# Designing a minibinder against CcmA

Our target is the cell shape determination protein CcmA, from Bacillota.

Target sequence: MSVRTITEDTVIDNICYDDLIVTSGANVTLKGTLYGNVDVKDNSHFQLNGIMRGNLFVSGSATAEITGSIFADEILDSGRLTIYGLVTSKSGPYHANMRPGAYVNMILH

Starting binder: QLTKEELEKKLDKIALKINKIMNKRGIEERDDGFRFNFEFDDDGDFDFDFEGGDEDVKKEYEELYRAVKEFMKVLKELEELM

A model of the two together, with the target as the first chain:
Amino acid sequence: MSVRTITEDTVIDNICYDDLIVTSGANVTLKGTLYGNVDVKDNSHFQLNGIMRGNLFVSGSATAEITGSIFADEILDSGRLTIYGLVTSKSGPYHANMRPGAYVNMILH
Amino acid sequence: QLTKEELEKKLDKIALKINKIMNKRGIEERDDGFRFNFEFDDDGDFDFDFEGGDEDVKKEYEELYRAVKEFMKVLKELEELM
Repeated sequence: MSVRTITEDTVIDNICYDDLIVTSGANVTLKGTLYGNVDVKDNSHFQLNGIMRGNLFVSGSATAEITGSIFADEILDSGRLTIYGLVTSKSGPYHANMRPGAYVNMILH
Repeated sequence: QLTKEELEKKLDKIALKINKIMNKRGIEERDDGFRFNFEFDDDGDFDFDFEGGDEDVKKEYEELYRAVKEFMKVLKELEELM
């Protein structure tokens, strides 16, 4: 497992085992499946249309939108995170700093 | 015993099914906003409170639950190979 820093607009439509750092204003769309963490910073946008298993961190200048599914132990949103899809959690729904949207929260013990 | 590649293909298939179910619901309910809490115990049983839905909506959430349960089972097998 490695860290992949993405600084240009990118579509990922396959299975990816990297941790992602999305930065430099990049627009990243994940249509495939990611096994790794995602850190969204520096005015960048992360669009999850597929599936990810990992943690999501959204910095104060960044945005993210989840229309697919995220299986996370931790979501930290200091920016603008909008969820229309499925979110899993270990201990309860993720509420802090989320923008309005419809979603399914599924608690997995 | 399935290989890593076989497990990945299986996860992709289940993921497409999950996304299909979620996209259908997203289209029908995006403007109304709603939230459901599901709880899975260690034995894989689930219990949920369902508010305001009809029988067709309940069936869709049951189908979603089964797909998520299968996804997590296969994902656990893949994680053991990683």

Every structure and outcome we discuss is computed, and none is measured.

## Trial 1: R35→Y

We begin on the binder's strand, where R35→Y replaces an arginine resting against target Y103. The calculation has no real preference, so the starting design remains our incumbent, the best so far. Tyrosine also rests against Y103, which suggests that this contact needs no positive charge.

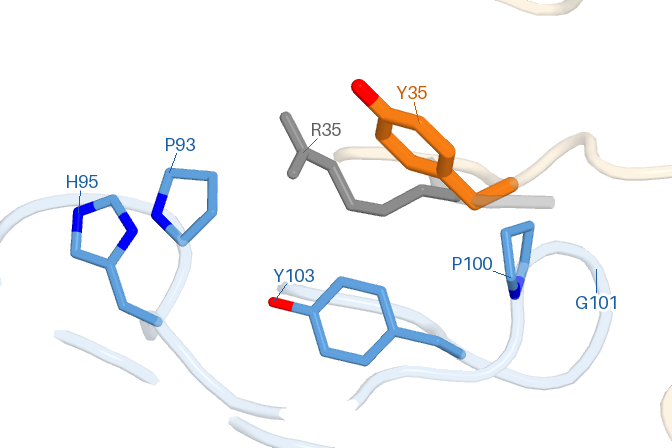
R35→Y near target P100, G101 and Y103, with the old side chain gray, the new one orange and target residues blue. In every panel, a dashed line is a polar contact in that particular model; some don't hold up in repeat predictions, and the text doesn't count them.

## Trial 2: F40→Y

Binder loop residue F40 lies against target M106 and L108 and shares a backbone hydrogen bond with I107. F40→Y adds a hydroxyl. Predicted affinity is about the same, and we keep the incumbent. The variant cannot be placed reliably, so the hydroxyl's role is unknown.

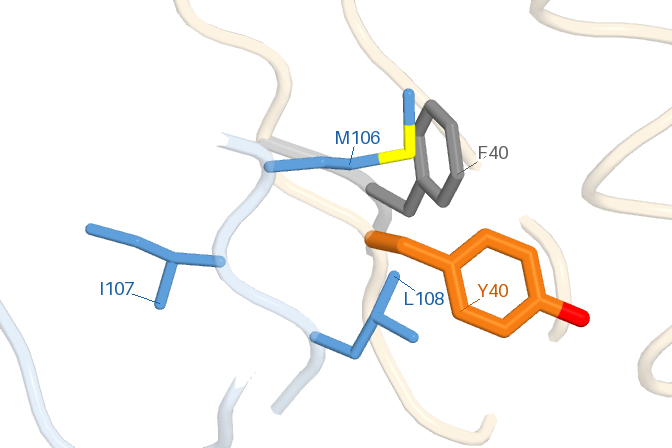
F40→Y beside target M106, I107 and L108.

## Trial 3: N19→Y/F71→Y/M72→Y

In the binder's first helix, N19 grazes the target around G50. In its second, F71 meets target I51 and F71, while M72 meets target F71 and L108. Making all three tyrosine is disfavored by the calculation. Perhaps bulky, hydroxyl-bearing rings suit this greasy patch poorly, but no dependable pose emerges to tell us.

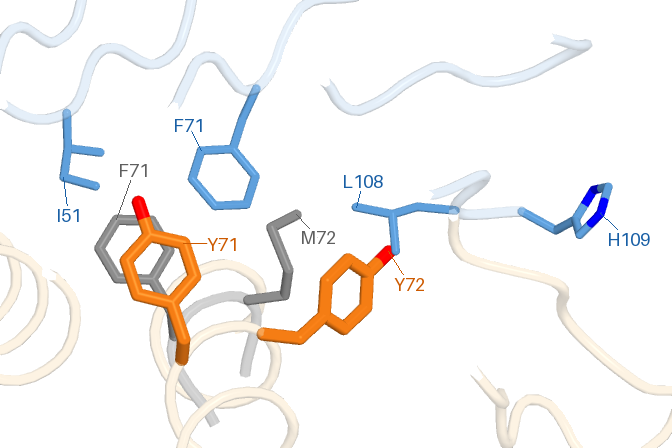
F71→Y/M72→Y laid onto the incumbent's pose, with target I51, F71 and L108.

## Trial 4: R35→F/F40→V/K58→V

We revisit binder R35, on target Y103, and F40, on target M106 and L108, and also edit second-helix K58, which has no lasting contact. The variant roughly ties by the score. Phenylalanine keeps the Y103 contact, while V40 only brushes target I107 and H109, so a ring at position 40 seems dispensable.

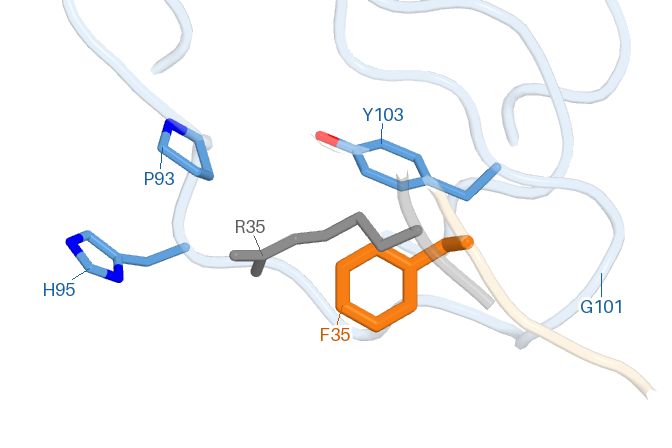
R35→F near target H95, G101 and Y103.

## Trial 5: M22→I/F40→K/M82→L

These edits replace first-helix M22, touching target G85, L86 and V104, and loop residues F40, touching target M106 and L108, and M82, touching target Y17. Affinity is expected to stay about level, and the incumbent stands. With the pose uncertain, contacts cannot explain this tolerance.

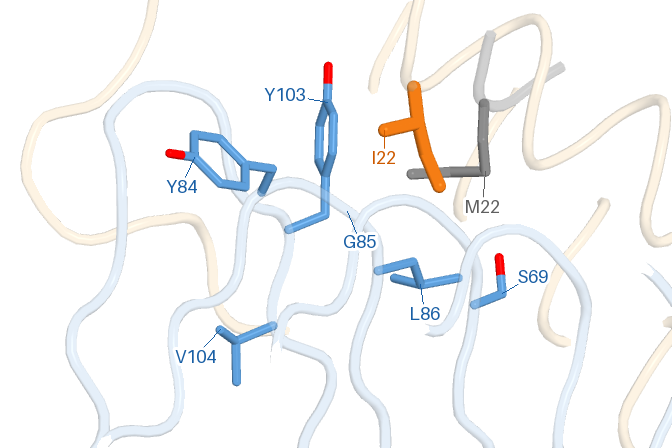
M22→I among target G85, L86 and V104.

## Trial 6: K4→L/E8→K/E79→L

Now consider charges on the binder's helices. K4 touches target Y17, E8 touches I15 and hydrogen-bonds to Y17, and E79 forms a salt bridge with target R53. Replacing them is expected to reduce affinity. Lost polar pairings are a plausible cause, although the variant's placement is unresolved.

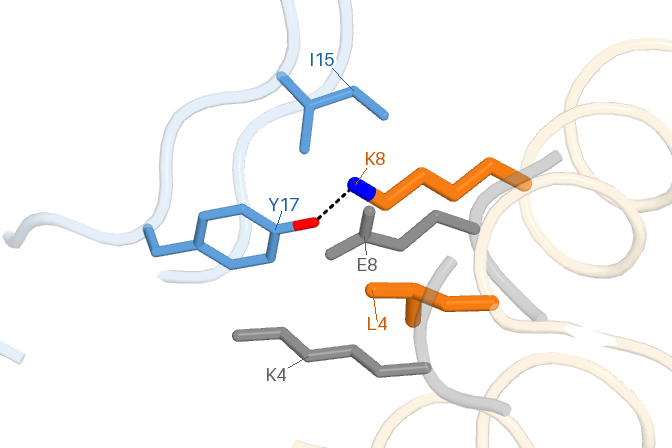
K4→L/E8→K beside target I15 and Y17.

## Trial 7: D42→V

D42→V puts a hydrophobic side chain in a binder loop, where aspartate skims target H109. The calculation is indifferent, and the edit is not kept. Valine settles against target L108, apparently with little net benefit.

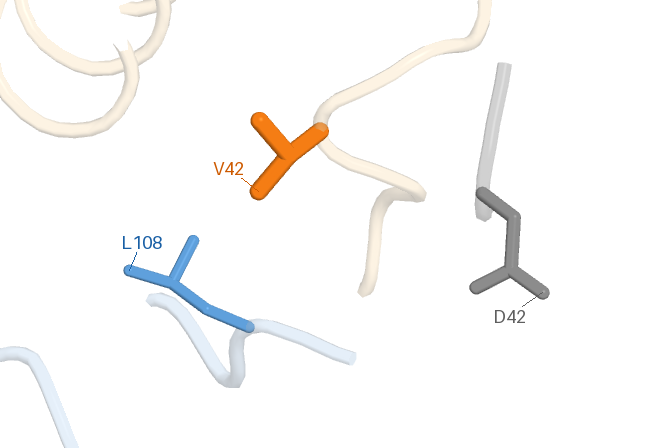
D42→V near target L108, with the old binder laid onto the new pose.

## Trial 8: R35→H

Back on the strand, R35→H offers a smaller ring where arginine meets target Y103. It is neither superior nor inferior by the score. Histidine touches Y103 too, so this position appears to accept varied chemistry.

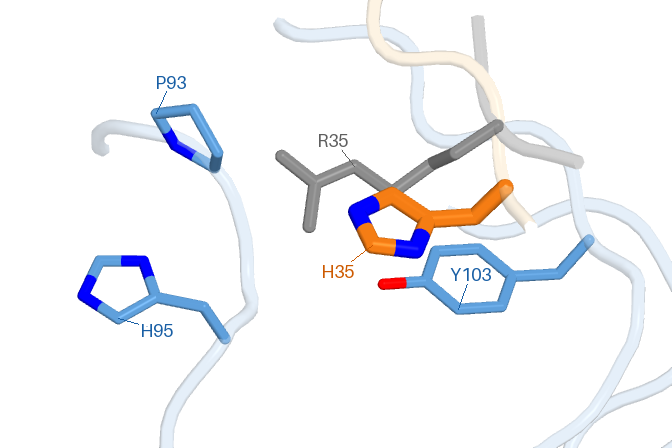
R35→H with target P93, H95 and Y103.

## Trial 9: M22→V/D32→K/R35→Y

Here we shorten binder M22, which touches target G85, L86 and V104, reverse the charge of unengaged loop residue D32, and again replace R35 beside target Y103. The calculation favors this set, which becomes the incumbent.

V22 meets target G68, G85 and L86, and binder I18 and N19 gain contacts with target I51 and G50, though K4 and D12 lose interactions. Since R35→Y alone is neutral, the other edits probably matter; compact valine may let the helix sit closer.

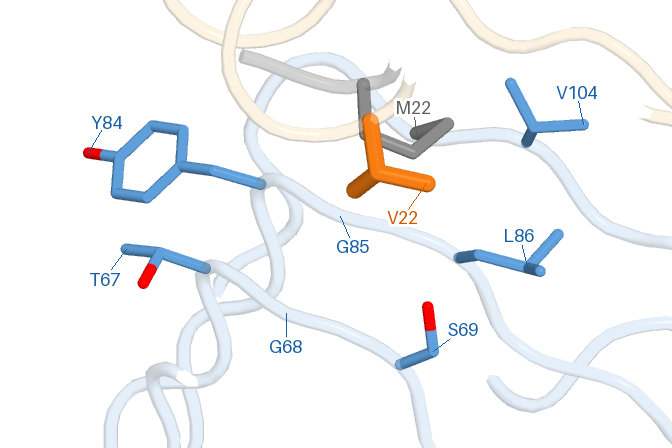
M22→V among target G68, G85 and L86.

## Trial 10: G33→P/F34→L/Y61→M

In this incumbent, loop G33 grazes target G101, strand F34 grazes G101 through Y103, and second-helix Y61 grazes V104. Editing all three is expected to enhance affinity, and we carry them forward.

The binder shifts. P33 lies against target M98, P100 and A102, L34 makes backbone hydrogen bonds with A102 and V104, and both L34 and M61 touch Y103. Proline may stiffen the loop for strand pairing, but we cannot separate the contributions.

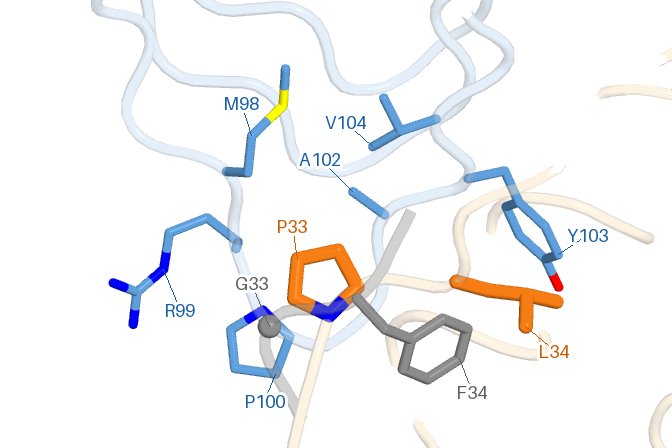
G33→P/F34→L near target M98, P100, A102 and V104, with the old binder laid onto the new pose.

## Trial 11: I18→G/K32→L/E79→Q

Binder I18 sits against target I51, K32 brushes target P100, and E79 now hydrogen-bonds to target Y35. The triple replacement is far inferior by the score and yields no trustworthy pose. Glycine is a reasonable suspect, because it removes a hydrophobic side chain and tends to loosen helices, but it is not tested alone.

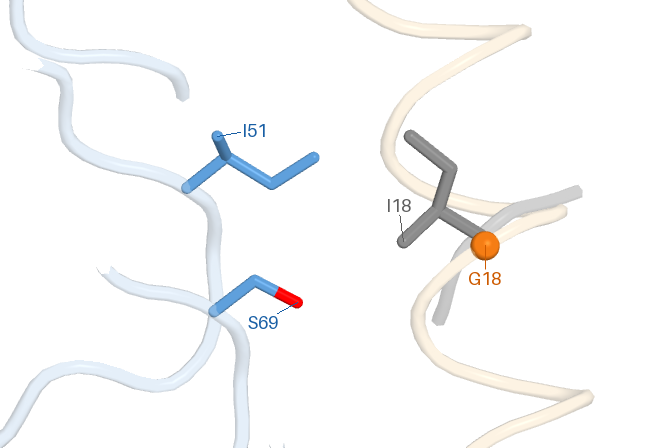
I18→G laid onto the incumbent's pose, with target I51 and S69.

## Trial 12: F36→W

F36→W enlarges a strand residue that contacts target L86 and Y103 through N105, with backbone hydrogen bonds to V104 and M106. The calculation disfavors it. Tryptophan retains only the V104 bond and the N105 contact, suggesting that the larger ring fits poorly and disturbs the pairing.

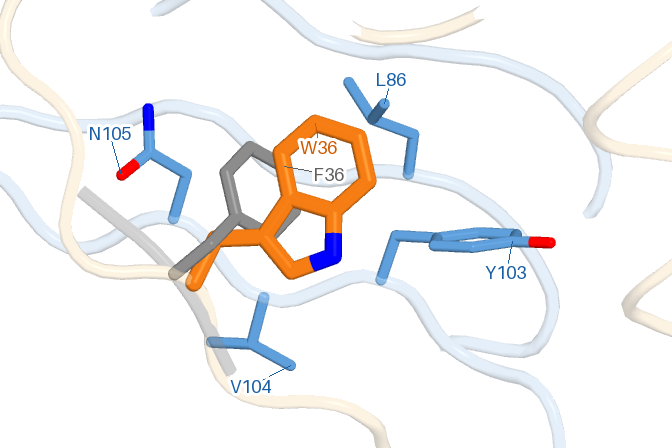
F36→W among target L86, Y103, V104 and N105.

## Trial 13: V22→P

Next, V22→P changes the first helix where it rests on target G85. We expect reduced affinity from the model. Proline touches target Y103 instead, and binder R25 loses its own contact there. Unlike methionine, isoleucine or valine, proline lacks a backbone NH and may distort the helix.

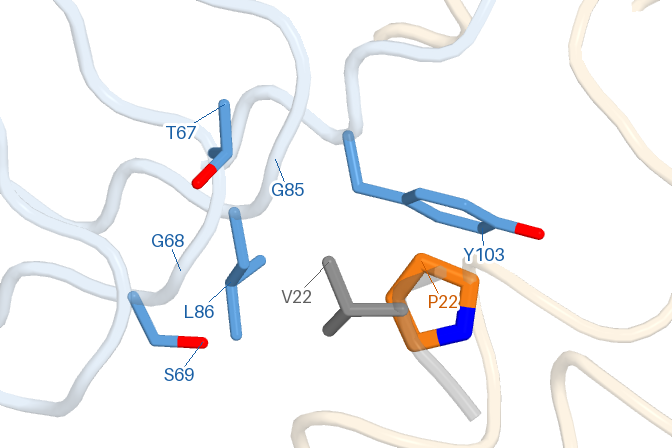
V22→P near target G68, G85 and Y103.

## Trial 14: R30→E/K32→A/V68→T

In the binder's loop, R30 hydrogen-bonds to the target backbone from P100 to A102, and K32 skims P100. Second-helix V68 touches target F71. Together, their replacements are inferior by the score. E30 and A32 make no sustained contact, while T68 still meets F71. The cost could come from lost loop contacts or from a hydroxyl against a nonpolar ring.

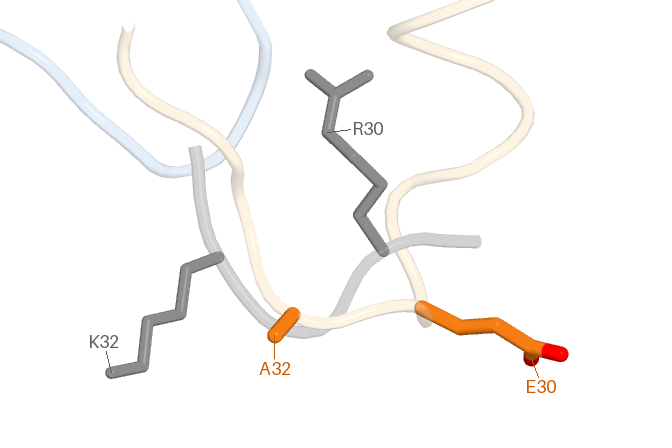
R30→E/K32→A, with the old binder laid onto the new pose and no target residue close enough to draw.

## Trial 15: G26→R

G26→R adds a long, charged side chain where the first helix scarcely reaches target G101. The calculation strongly favors it, giving us a new incumbent.

R26 lies against target T67 and Y84, and binder R25 gains a hydrogen bond to the target's G101 backbone. Arginine probably adds packing while steadying the helix. Binder R30 lets go, so its bonds appear dispensable here.

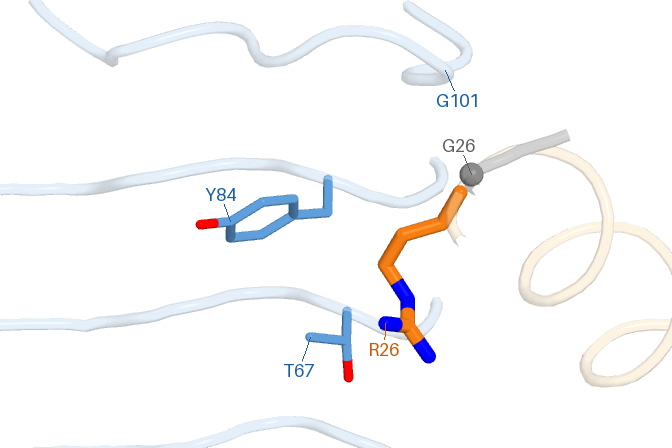
G26→R with target T67, Y84 and G101.

## Trial 16: L11→I/R30→P/E60→L

First-helix L11 brushes target I15 and T33, loop R30 is now unengaged, and second-helix E60 touches and hydrogen-bonds to target Y103. These edits are expected to reduce affinity. I11 rests on T33, but P30 only skims the target and L60 hardly reaches Y103. The missing hydrogen bond may be responsible, though proline could also strain the loop.

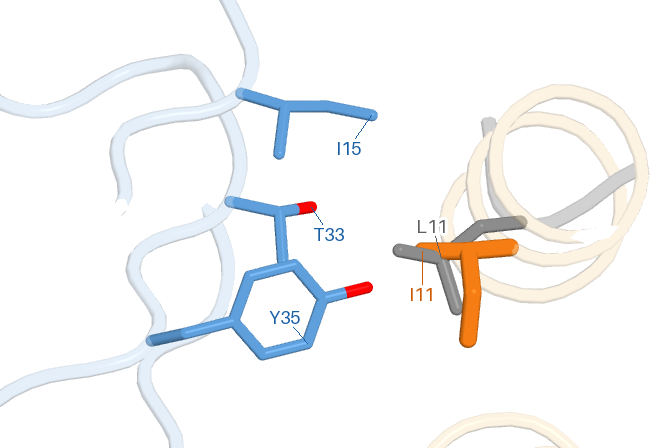
L11→I near target I15, T33 and Y35.

## Trial 17: R25→K

R25→K preserves the charge of a first-helix residue that touches target G101 and Y103 and hydrogen-bonds to the G101 backbone. By the score, it is far inferior. Lysine keeps only the Y103 contact, and binder F36 loses its backbone bond to target M106. Arginine's flat, hydrogen-bonding guanidinium group seems to supply something that charge alone cannot.

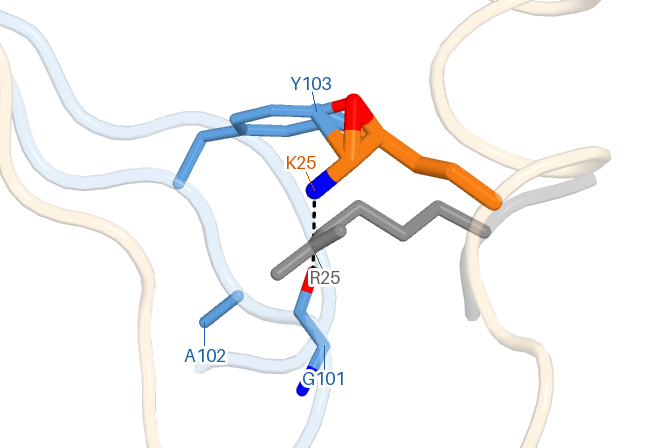
R25→K beside target G101, A102 and Y103.

## What this target wants

Our best design carries M22→V/G26→R/D32→K/G33→P/F34→L/R35→Y/Y61→M. It is far superior to the start by the score, and its interface is predicted with confidence.

Final binder: QLTKEELEKKLDKIALKINKIVNKRRIEERDKPLYFNFEFDDDGDFDFDFEGGDEDVKKEMEELYRAVKEFMKVLKELEELM

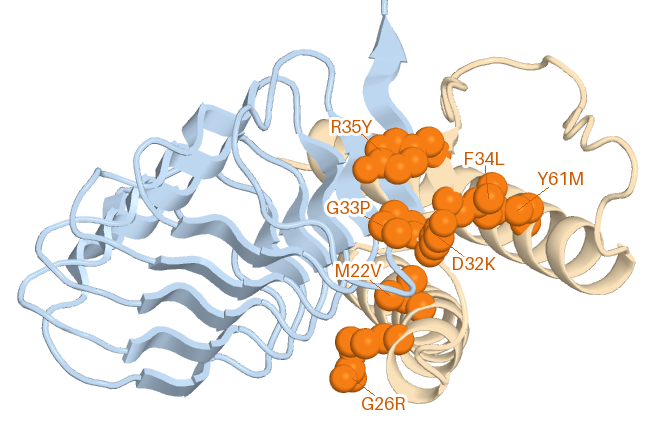
The final complex, with the target pale blue, the binder pale orange and side chains that differ from the start as orange spheres.

So what should we take away? The predictions favor a binder strand that pairs with target A102 through M106, with phenylalanine rather than tryptophan at binder position 36. They also favor binder P33, L34 and M61 as a group.

On the first helix, they favor arginine at 25, reaching target G101 and Y103, and arginine at 26, against target T67 and Y84. These have the clearest support from single edits. Combined edits suggest, less firmly, keeping binder I18 and V68 hydrophobic, V22 compact, and E60 able to hydrogen-bond to target Y103.

Binder positions 35 and 40 look permissive, at least in the starting design. The predictions argue against proline at 22 and lysine at 25, and they disfavor the combinations that put glycine at 18, add tyrosines near target I51 and F71, or remove the polar partners of target Y17 and R53.